Student: How does a small helical protein grip a surface where greasy and aromatic side chains lie among charged and polar ones? The target is the RNA polymerase subunit sigma-24 from Pseudoalteromonas.

Target sequence: MEPSKVALLVLSAQQGNRRAFETLCEAFYQPSWRFAMKLSGQRACADDICQDVWTSVAKKLGQLKEPSAFRAWVFRAIYRRFISQKQGESRFEDTQPEQAYETPDLDTSLSILALINQLADDERHCVYLFYLEQMSLRDIANILDVPQGTVKSRLNRARAQLRAMVNEEQAS

Starting binder, 74 residues: MTVEDILKMLEYAMRLLSKRDDEDSKEALERTKKLYEKIKKTGKVTPSQNIDILFAKAAVREIKQSEGFDDLLQ

Folding the sequences together gives this model.
Amino acid sequence: MEPSKVALLVLSAQQGNRRAFETLCEAFYQPSWRFAMKLSGQRACADDICQDVWTSVAKKLGQLKEPSAFRAWVFRAIYRRFISQKQGESRFEDTQPEQAYETPDLDTSLSILALINQLADDERHCVYLFYLEQMSLRDIANILDVPQGTVKSRLNRARAQLRAMVNEEQAS
Amino acid sequence: MTVEDILKMLEYAMRLLSKRDDEDSKEALERTKKLYEKIKKTGKVTPSQNIDILFAKAAVREIKQSEGFDDLLQ
């Protein structure tokens, strides 16, 4: 969905247009659920996080000052909810991909996903948001509640680790 | 995405990166040039090269976002 269309829908929904809000939910529920799944590693946890977050979004949409920041705002709410429930740690051993995640070059995508899943949590979350969700460094910093420099250093380390993993496979 | 599509994307990436003067863009440009030459020479993409293709795509997107303009299309 185009960022300008997102901003228009947010403005309309903030004025009470229920159809505009429903359109936002239809567009952003699945991406937010995929993120919750990457954080928690468990479907039941991801479902609970999304239920709570989308209920809160419906109530607090009027507090969003920048309509074009809607996606990052939702993802931040997902992350904060996950941290609030973080007595459950990230599920390393549950690495099943999301049901709806398929690409025309599936073998390539699965190989990259497997490497990303081997990263430490902080690096893995940054890589997911930056490379797979295509978010800006500023938005990622806001979502994860860390300085932009921290995001950049995590991505630099993650890139080095991912390249090393690829080189080891070639050397074998 | 075909090998031709990948090569066209890498050419676009190199064009955008070459217009920038920061160290991150210079490093990305050099890596993207090496990737392009290898794929062009072999005519195929290896699994290990897919990670560098992902990095090149992200570099393009970051440039477009940091410039704040809608039209960087070539």

Tutor: It has to cover the oily parts while giving nearby polar groups suitable partners. This design approaches mainly with its third helix. Every structure and outcome here comes from a model, and nothing has been measured.

Student: Does swapping the binder's Asn50 to Asp and Glu62 to Met make it a better binder?

Tutor: No, a worse one, by prediction. Both sit in the third helix, where Asn50 hydrogen-bonds to the target's Thr108 and Glu62 rests against its Phe130. The variant has no reliable placement, so neither swap can be singled out.

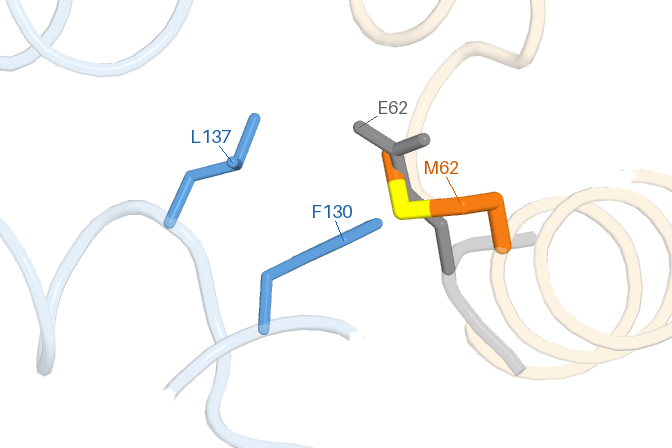
Glu62 to Met near the target's Phe130 and Leu137, with the old side chain gray, the new one orange and target residues blue. Dashes in these pictures mark polar contacts in a single prediction; the text goes by what most predictions agree on, which may be fewer bonds.

Student: What would you anticipate from Asn50 to Gln alone?

Tutor: A predicted decline. Gln keeps the amide but holds it one carbon farther out, which may spoil the hydrogen bond to the target's Thr108. With the docking uncertain, that is only an inference.

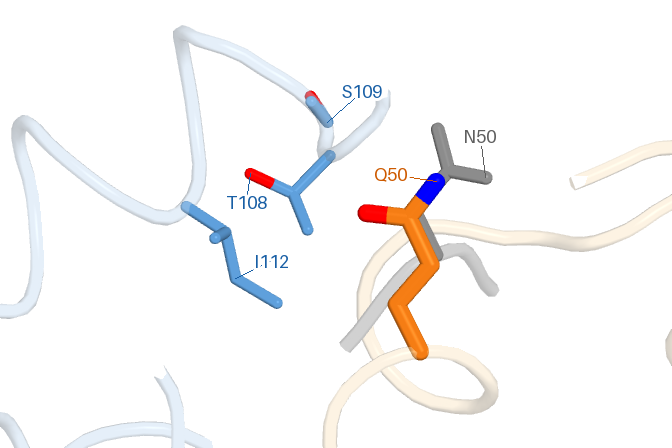
Asn50 to Gln beside the target's Thr108, Ser109 and Ile112.

Student: Any binding benefit from Phe55 to Ile with Glu62 to Lys?

Tutor: None. The pair is a predicted liability. The binder's Phe55 lies against the target's Tyr131, Arg159, Leu162 and Arg163, surroundings that suit a flat ring. Ile may fill that space poorly, but the charge at 62 reverses too, and no dependable complex emerges to separate the effects.

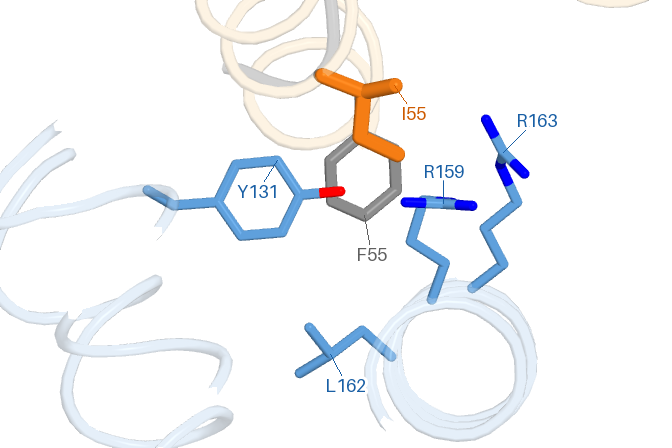
Phe55 to Ile, laid onto the earlier pose, with the target's Tyr131, Arg159, Leu162 and Arg163.

Student: True or false: with Arg31 to Asp and Arg61 to Leu, the binder no longer binds as well as the running best.

Tutor: True, it is predicted to bind less well. Arg31, in the second helix, sits against the target's like-charged Arg163, so an acid looks attractive there. But the binder's Arg61 hydrogen-bonds to the backbone of the target's Phe130 and Gln134, which a Leu side chain cannot do. The model cannot settle this variant on the target.

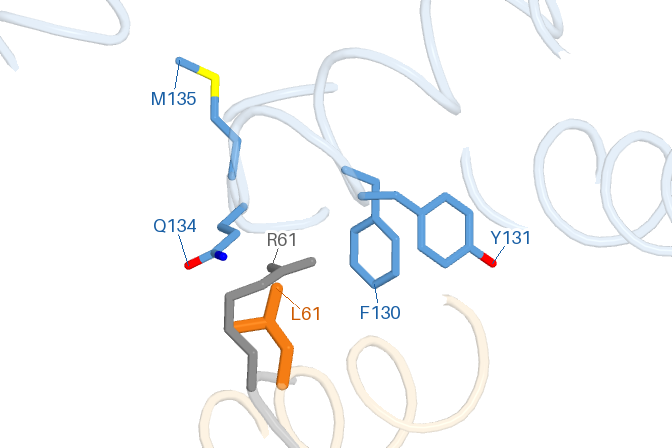
Arg61 to Leu near the target's Phe130, Tyr131, Gln134 and Met135.

Student: Does the variant with only Arg61 to Val lose affinity?

Tutor: Yes, predicted affinity is lost, along with any trustworthy pose. This time position 61 is isolated. Val is short and has no side-chain donor, so the likely cost is Arg's hydrogen bonding to the target backbone.

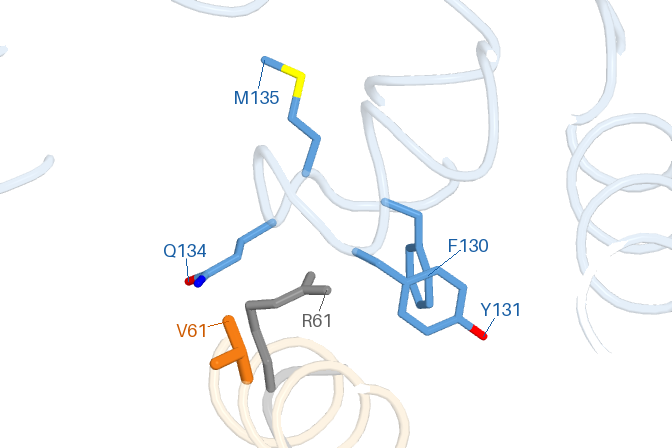
Arg61 to Val, laid onto the earlier pose, with the target's Phe130, Tyr131, Gln134 and Met135.

Student: Do Arg61 to Tyr and Gln65 to Asn make a better binder?

Tutor: No, a worse one in the model, with no clear docking. Gln65 only grazes the target's Gln134 and Ser136. Tyr can donate a hydrogen bond, but its rigid ring may not reach where flexible Arg does. That fits the other swaps at 61, though Asn65 could contribute.

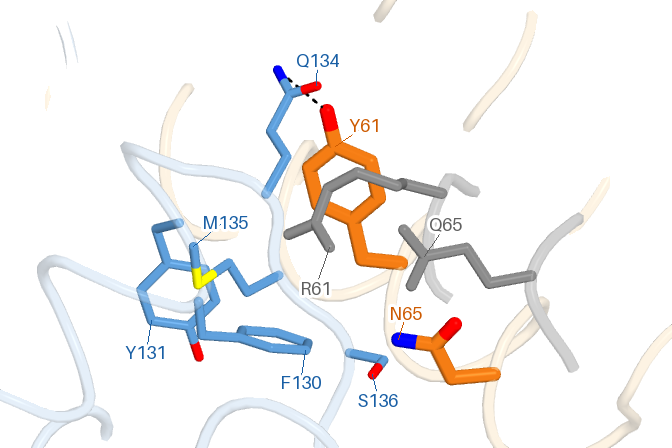
Arg61 to Tyr and Gln65 to Asn near the target's Phe130, Tyr131, Gln134, Met135 and Ser136.

Student: What would you expect from Arg31 to Gln with Ile51 to Trp?

Tutor: A decline in computed binding. Gln removes the like charge near the target's Arg163, while Trp puts a double ring where the binder's Ile51 meets the target's Ile112. Crowding is plausible, but the placement is too doubtful to show it.

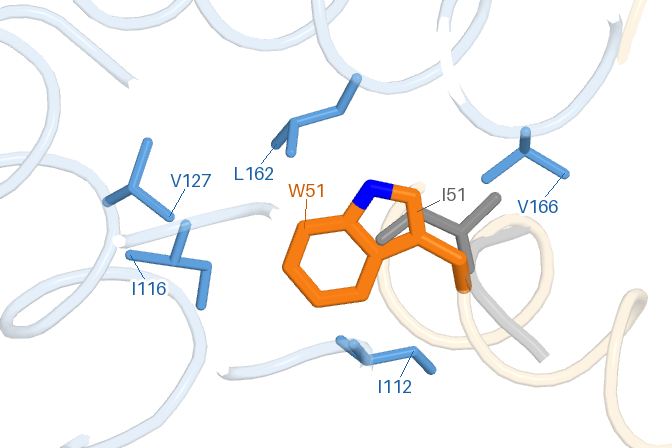
Ile51 to Trp among the target's Ile112, Ile116, Val127, Leu162 and Val166.

Student: Any benefit from Ala58 to Lys?

Tutor: None. It's a predicted liability. The binder's Ala58 nestles against the target's Phe130 and Tyr131. The variant finds no convincing fit, perhaps because a long, charged side chain has no room where a methyl group sat.

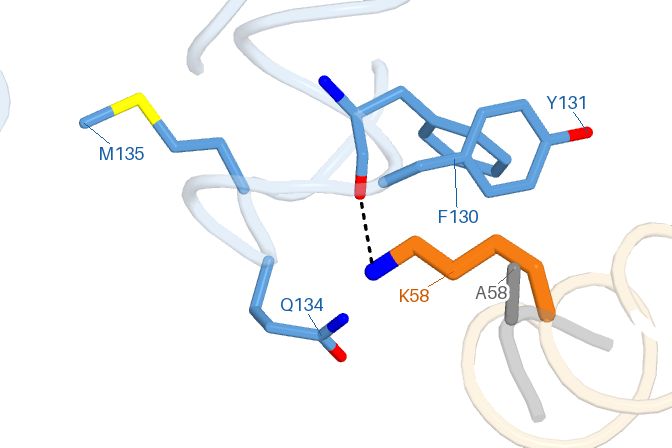
Ala58 to Lys beside the target's Phe130, Tyr131, Gln134 and Met135.

Student: True or false: with Asp52 to Glu, the binder falls behind the running best.

Tutor: False; it is predicted to bind far better. Asp52 already forms a salt bridge with the target's Arg163. Glu keeps the bridge and also lies against that arginine, while the binder's Glu62 gains contact with the target's Leu137. The extra carbon probably lets the charges pair with the helix better seated, and Glu generally suits helices better than Asp. This variant becomes the running best.

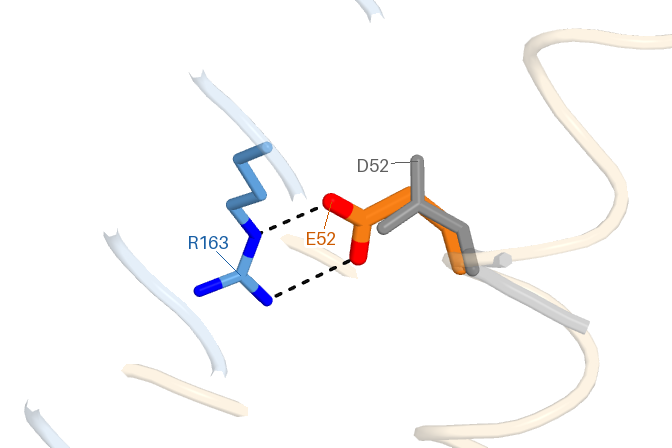
Asp52 to Glu with the target's Arg163.

Student: Building on that, does the variant with Ser48 to Phe and Ala58 to Trp lose affinity?

Tutor: Yes, predicted affinity falls sharply, and no credible pose remains. Phe cannot make Ser48's hydrogen bond to the target's Gln170, and Trp brings great bulk to the snug spot against its Phe130 and Tyr131. Either could be responsible, though crowding at 58 would agree with the Lys result.

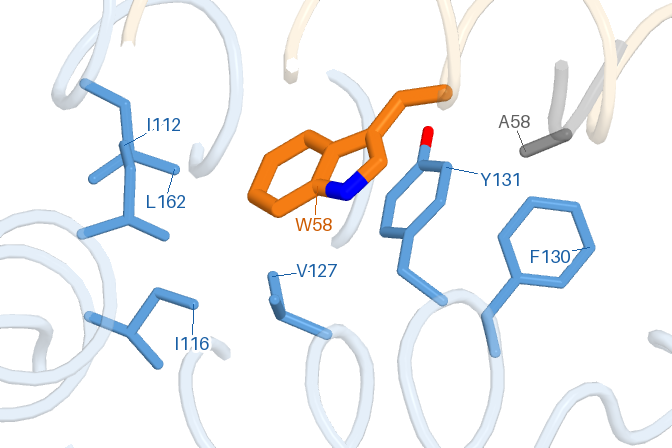
Ala58 to Trp with the target's Ile112, Ile116, Val127, Phe130, Tyr131 and Leu162.

Student: Do Asn50 to Glu and Ile51 to Leu make a better binder?

Tutor: Yes, the model says they do, and both are carried forward. In the running best, Asn50 merely brushes the target's Ile112. Glu50 leans on it and hydrogen-bonds to both the side chain and backbone of the target's Ser109. Leu51 keeps the target's Ile112 and Leu162 but trades Val166 for Arg163. Meanwhile the binder's Ser48 shifts its packing from Gln170 to Val166, and Glu52 loses its close packing against Arg163.

Gln at 50 fared badly, so length alone seems insufficient, and a carboxylate at this reach may suit the Ser109 loop. But Gln was tried before Glu52 arrived, and Leu51 may share the credit.

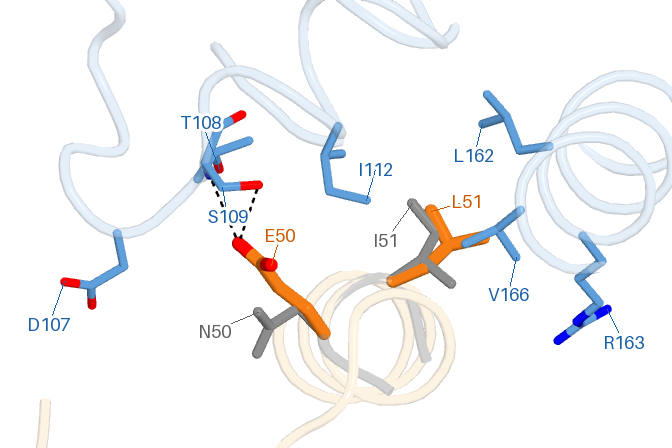
Asn50 to Glu and Ile51 to Leu with the target's Asp107, Thr108, Ser109, Ile112, Leu162, Arg163 and Val166.

Student: What would you anticipate from Phe55 to His with Lys57 to Leu?

Tutor: A steep predicted decline, leaving the binding position unresolved. His is smaller and more polar than Phe, probably a poorer match for the target's Tyr131 and Leu162. Leu also forfeits the salt bridge from the binder's Lys57 to the target's Asp105, so the blame cannot be divided.

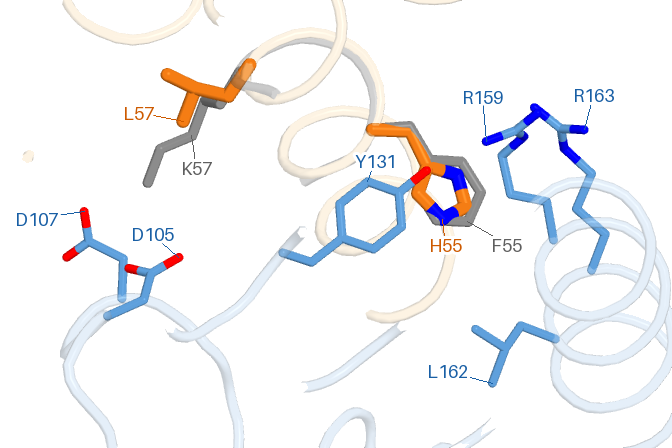
Phe55 to His and Lys57 to Leu, laid onto the earlier pose, with the target's Asp105, Asp107, Tyr131, Arg159, Leu162 and Arg163.

Student: Any benefit from Pro47 to Leu with Gln65 to Arg?

Tutor: Yes, a predicted benefit, making this the running best. The swaps flank the helix's contact stretch. Pro47 only skims the target's Ile112, Val166 and Gln170, whereas Leu settles against Ser111 and Ile112. Gln65 hardly reaches the target's Ser136, whereas Arg lies against it and hydrogen-bonds to the Gln134 backbone. The binder's Leu51 regains Val166, while its Ser48 loses that contact and the bond to Gln170. Firmer holds at both ends may outweigh those losses, though neither swap is isolated.

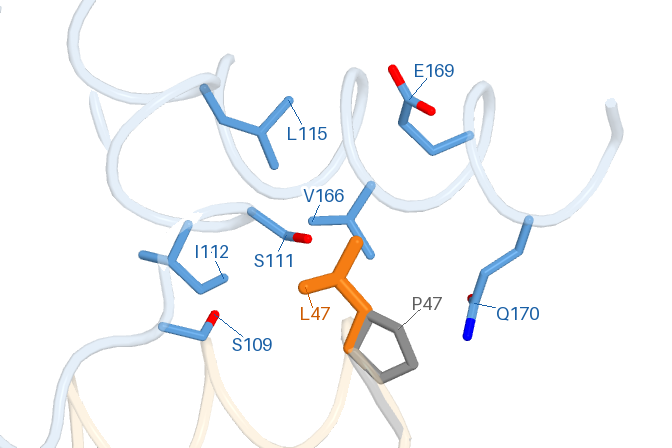
Pro47 to Leu with the target's Ser109, Ser111, Ile112, Leu115, Val166, Glu169 and Gln170.

Student: True or false: with Leu73 to Phe, the binder no longer matches the running best.

Tutor: False; it is predicted to bind about as well. Position 73 lies in the binder's tail, where neither side chain keeps steady contact with the target. The swap is not kept.

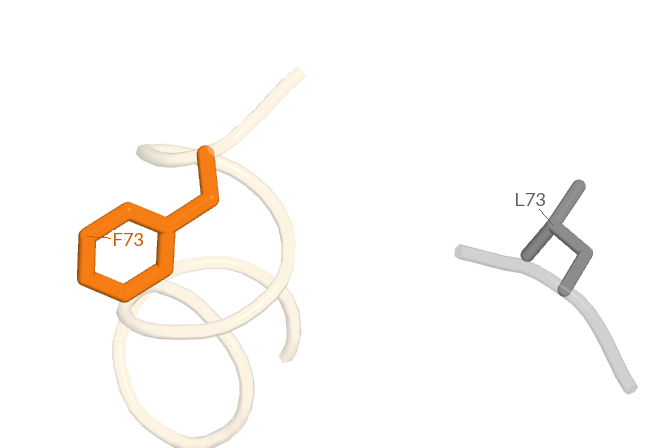
Leu73 to Phe, with the old binder laid onto the new pose and no target residue close enough to draw.

Student: Does the variant with Ala58 to Gly and Glu62 to Gln lose affinity?

Tutor: No, predicted affinity is roughly preserved. Gly58 retains only faint contact with the target's Phe130 and Tyr131, and Gln62 keeps Phe130 but lets go of Leu137. Perhaps in compensation, the binder's Arg65 bonds to the Met135 backbone and its Leu72 reaches Phe130. The running best stands.

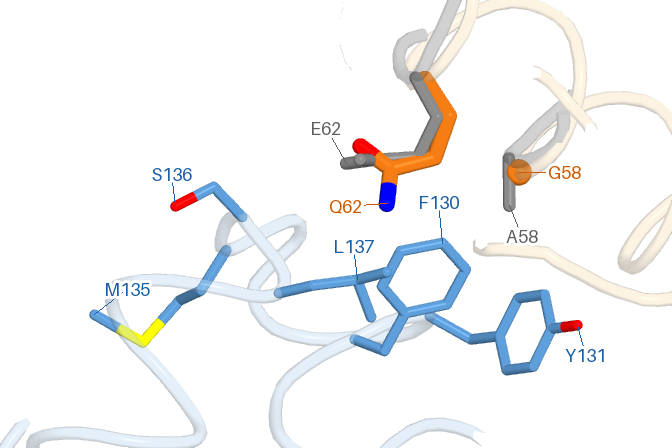
Ala58 to Gly and Glu62 to Gln with the target's Phe130, Tyr131, Met135, Ser136 and Leu137.

Student: Does Glu62 to Gln with Phe69 to Glu make a better binder?

Tutor: No, it's essentially no different in the model, and neither swap is kept. Gln62 again holds the target's Phe130 without Leu137, and loop position 69 has no lasting contact either way. The binder's Met1 meets the target's Asp107, its Asp70 pairs with Lys152, and its Leu73 touches Phe130, all without net gain. Charge at 62 seems dispensable.

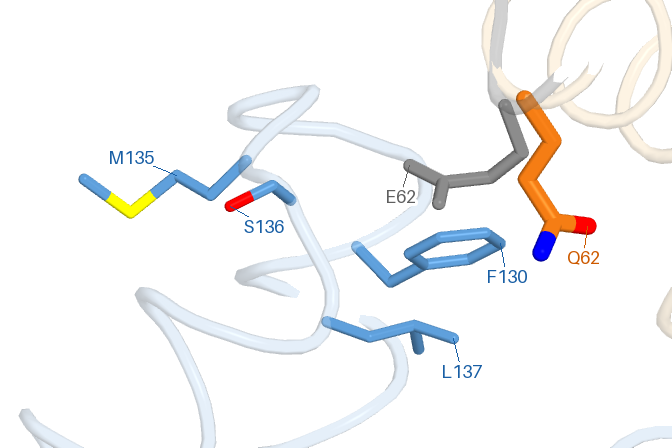
Glu62 to Gln with the target's Phe130, Met135, Ser136 and Leu137.

Student: Which design comes out best overall?

Tutor: The one combining Pro47 to Leu, Asn50 to Glu, Ile51 to Leu, Asp52 to Glu and Gln65 to Arg. It is predicted to bind far better than the start, with a confidently modelled interface.

Final sequence: MTVEDILKMLEYAMRLLSKRDDEDSKEALERTKKLYEKIKKTGKVTLSQELEILFAKAAVREIKRSEGFDDLLQ

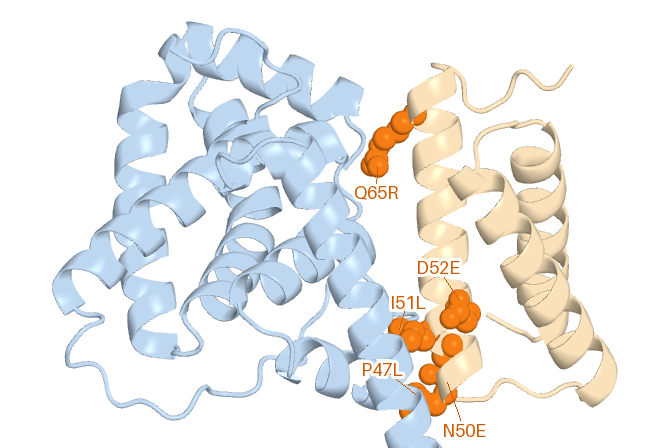
The whole final complex, with the target pale blue, the binder pale orange and side chains that differ from the start as orange spheres.

Student: So what does this target want from a binder?

Tutor: The predictions favor a helix with a hydrophobic face and long polar side chains around it. On that face, the binder's Leu47 and Leu51 cover the target's Ile112, Leu54 and Phe55 meet Tyr131, and a small residue at 58 fits against Phe130.

The clearest single gain is Glu at 52, paired with the target's Arg163. The predictions also favor Glu50 bonding to Ser109, and Arg61 and Arg65 donating hydrogen bonds to the backbone at Phe130 and Gln134. The binder's Lys57 pairs with an acidic target loop, at Asp107 in the final design, and position 62 appears to accept Glu or Gln.

They argue against bulk at 58 and against giving up Arg61. Less certainly, because those swaps came in pairs, they disfavor Trp at 51 and replacing Phe55. The swaps tried in the tail offer no predicted gain.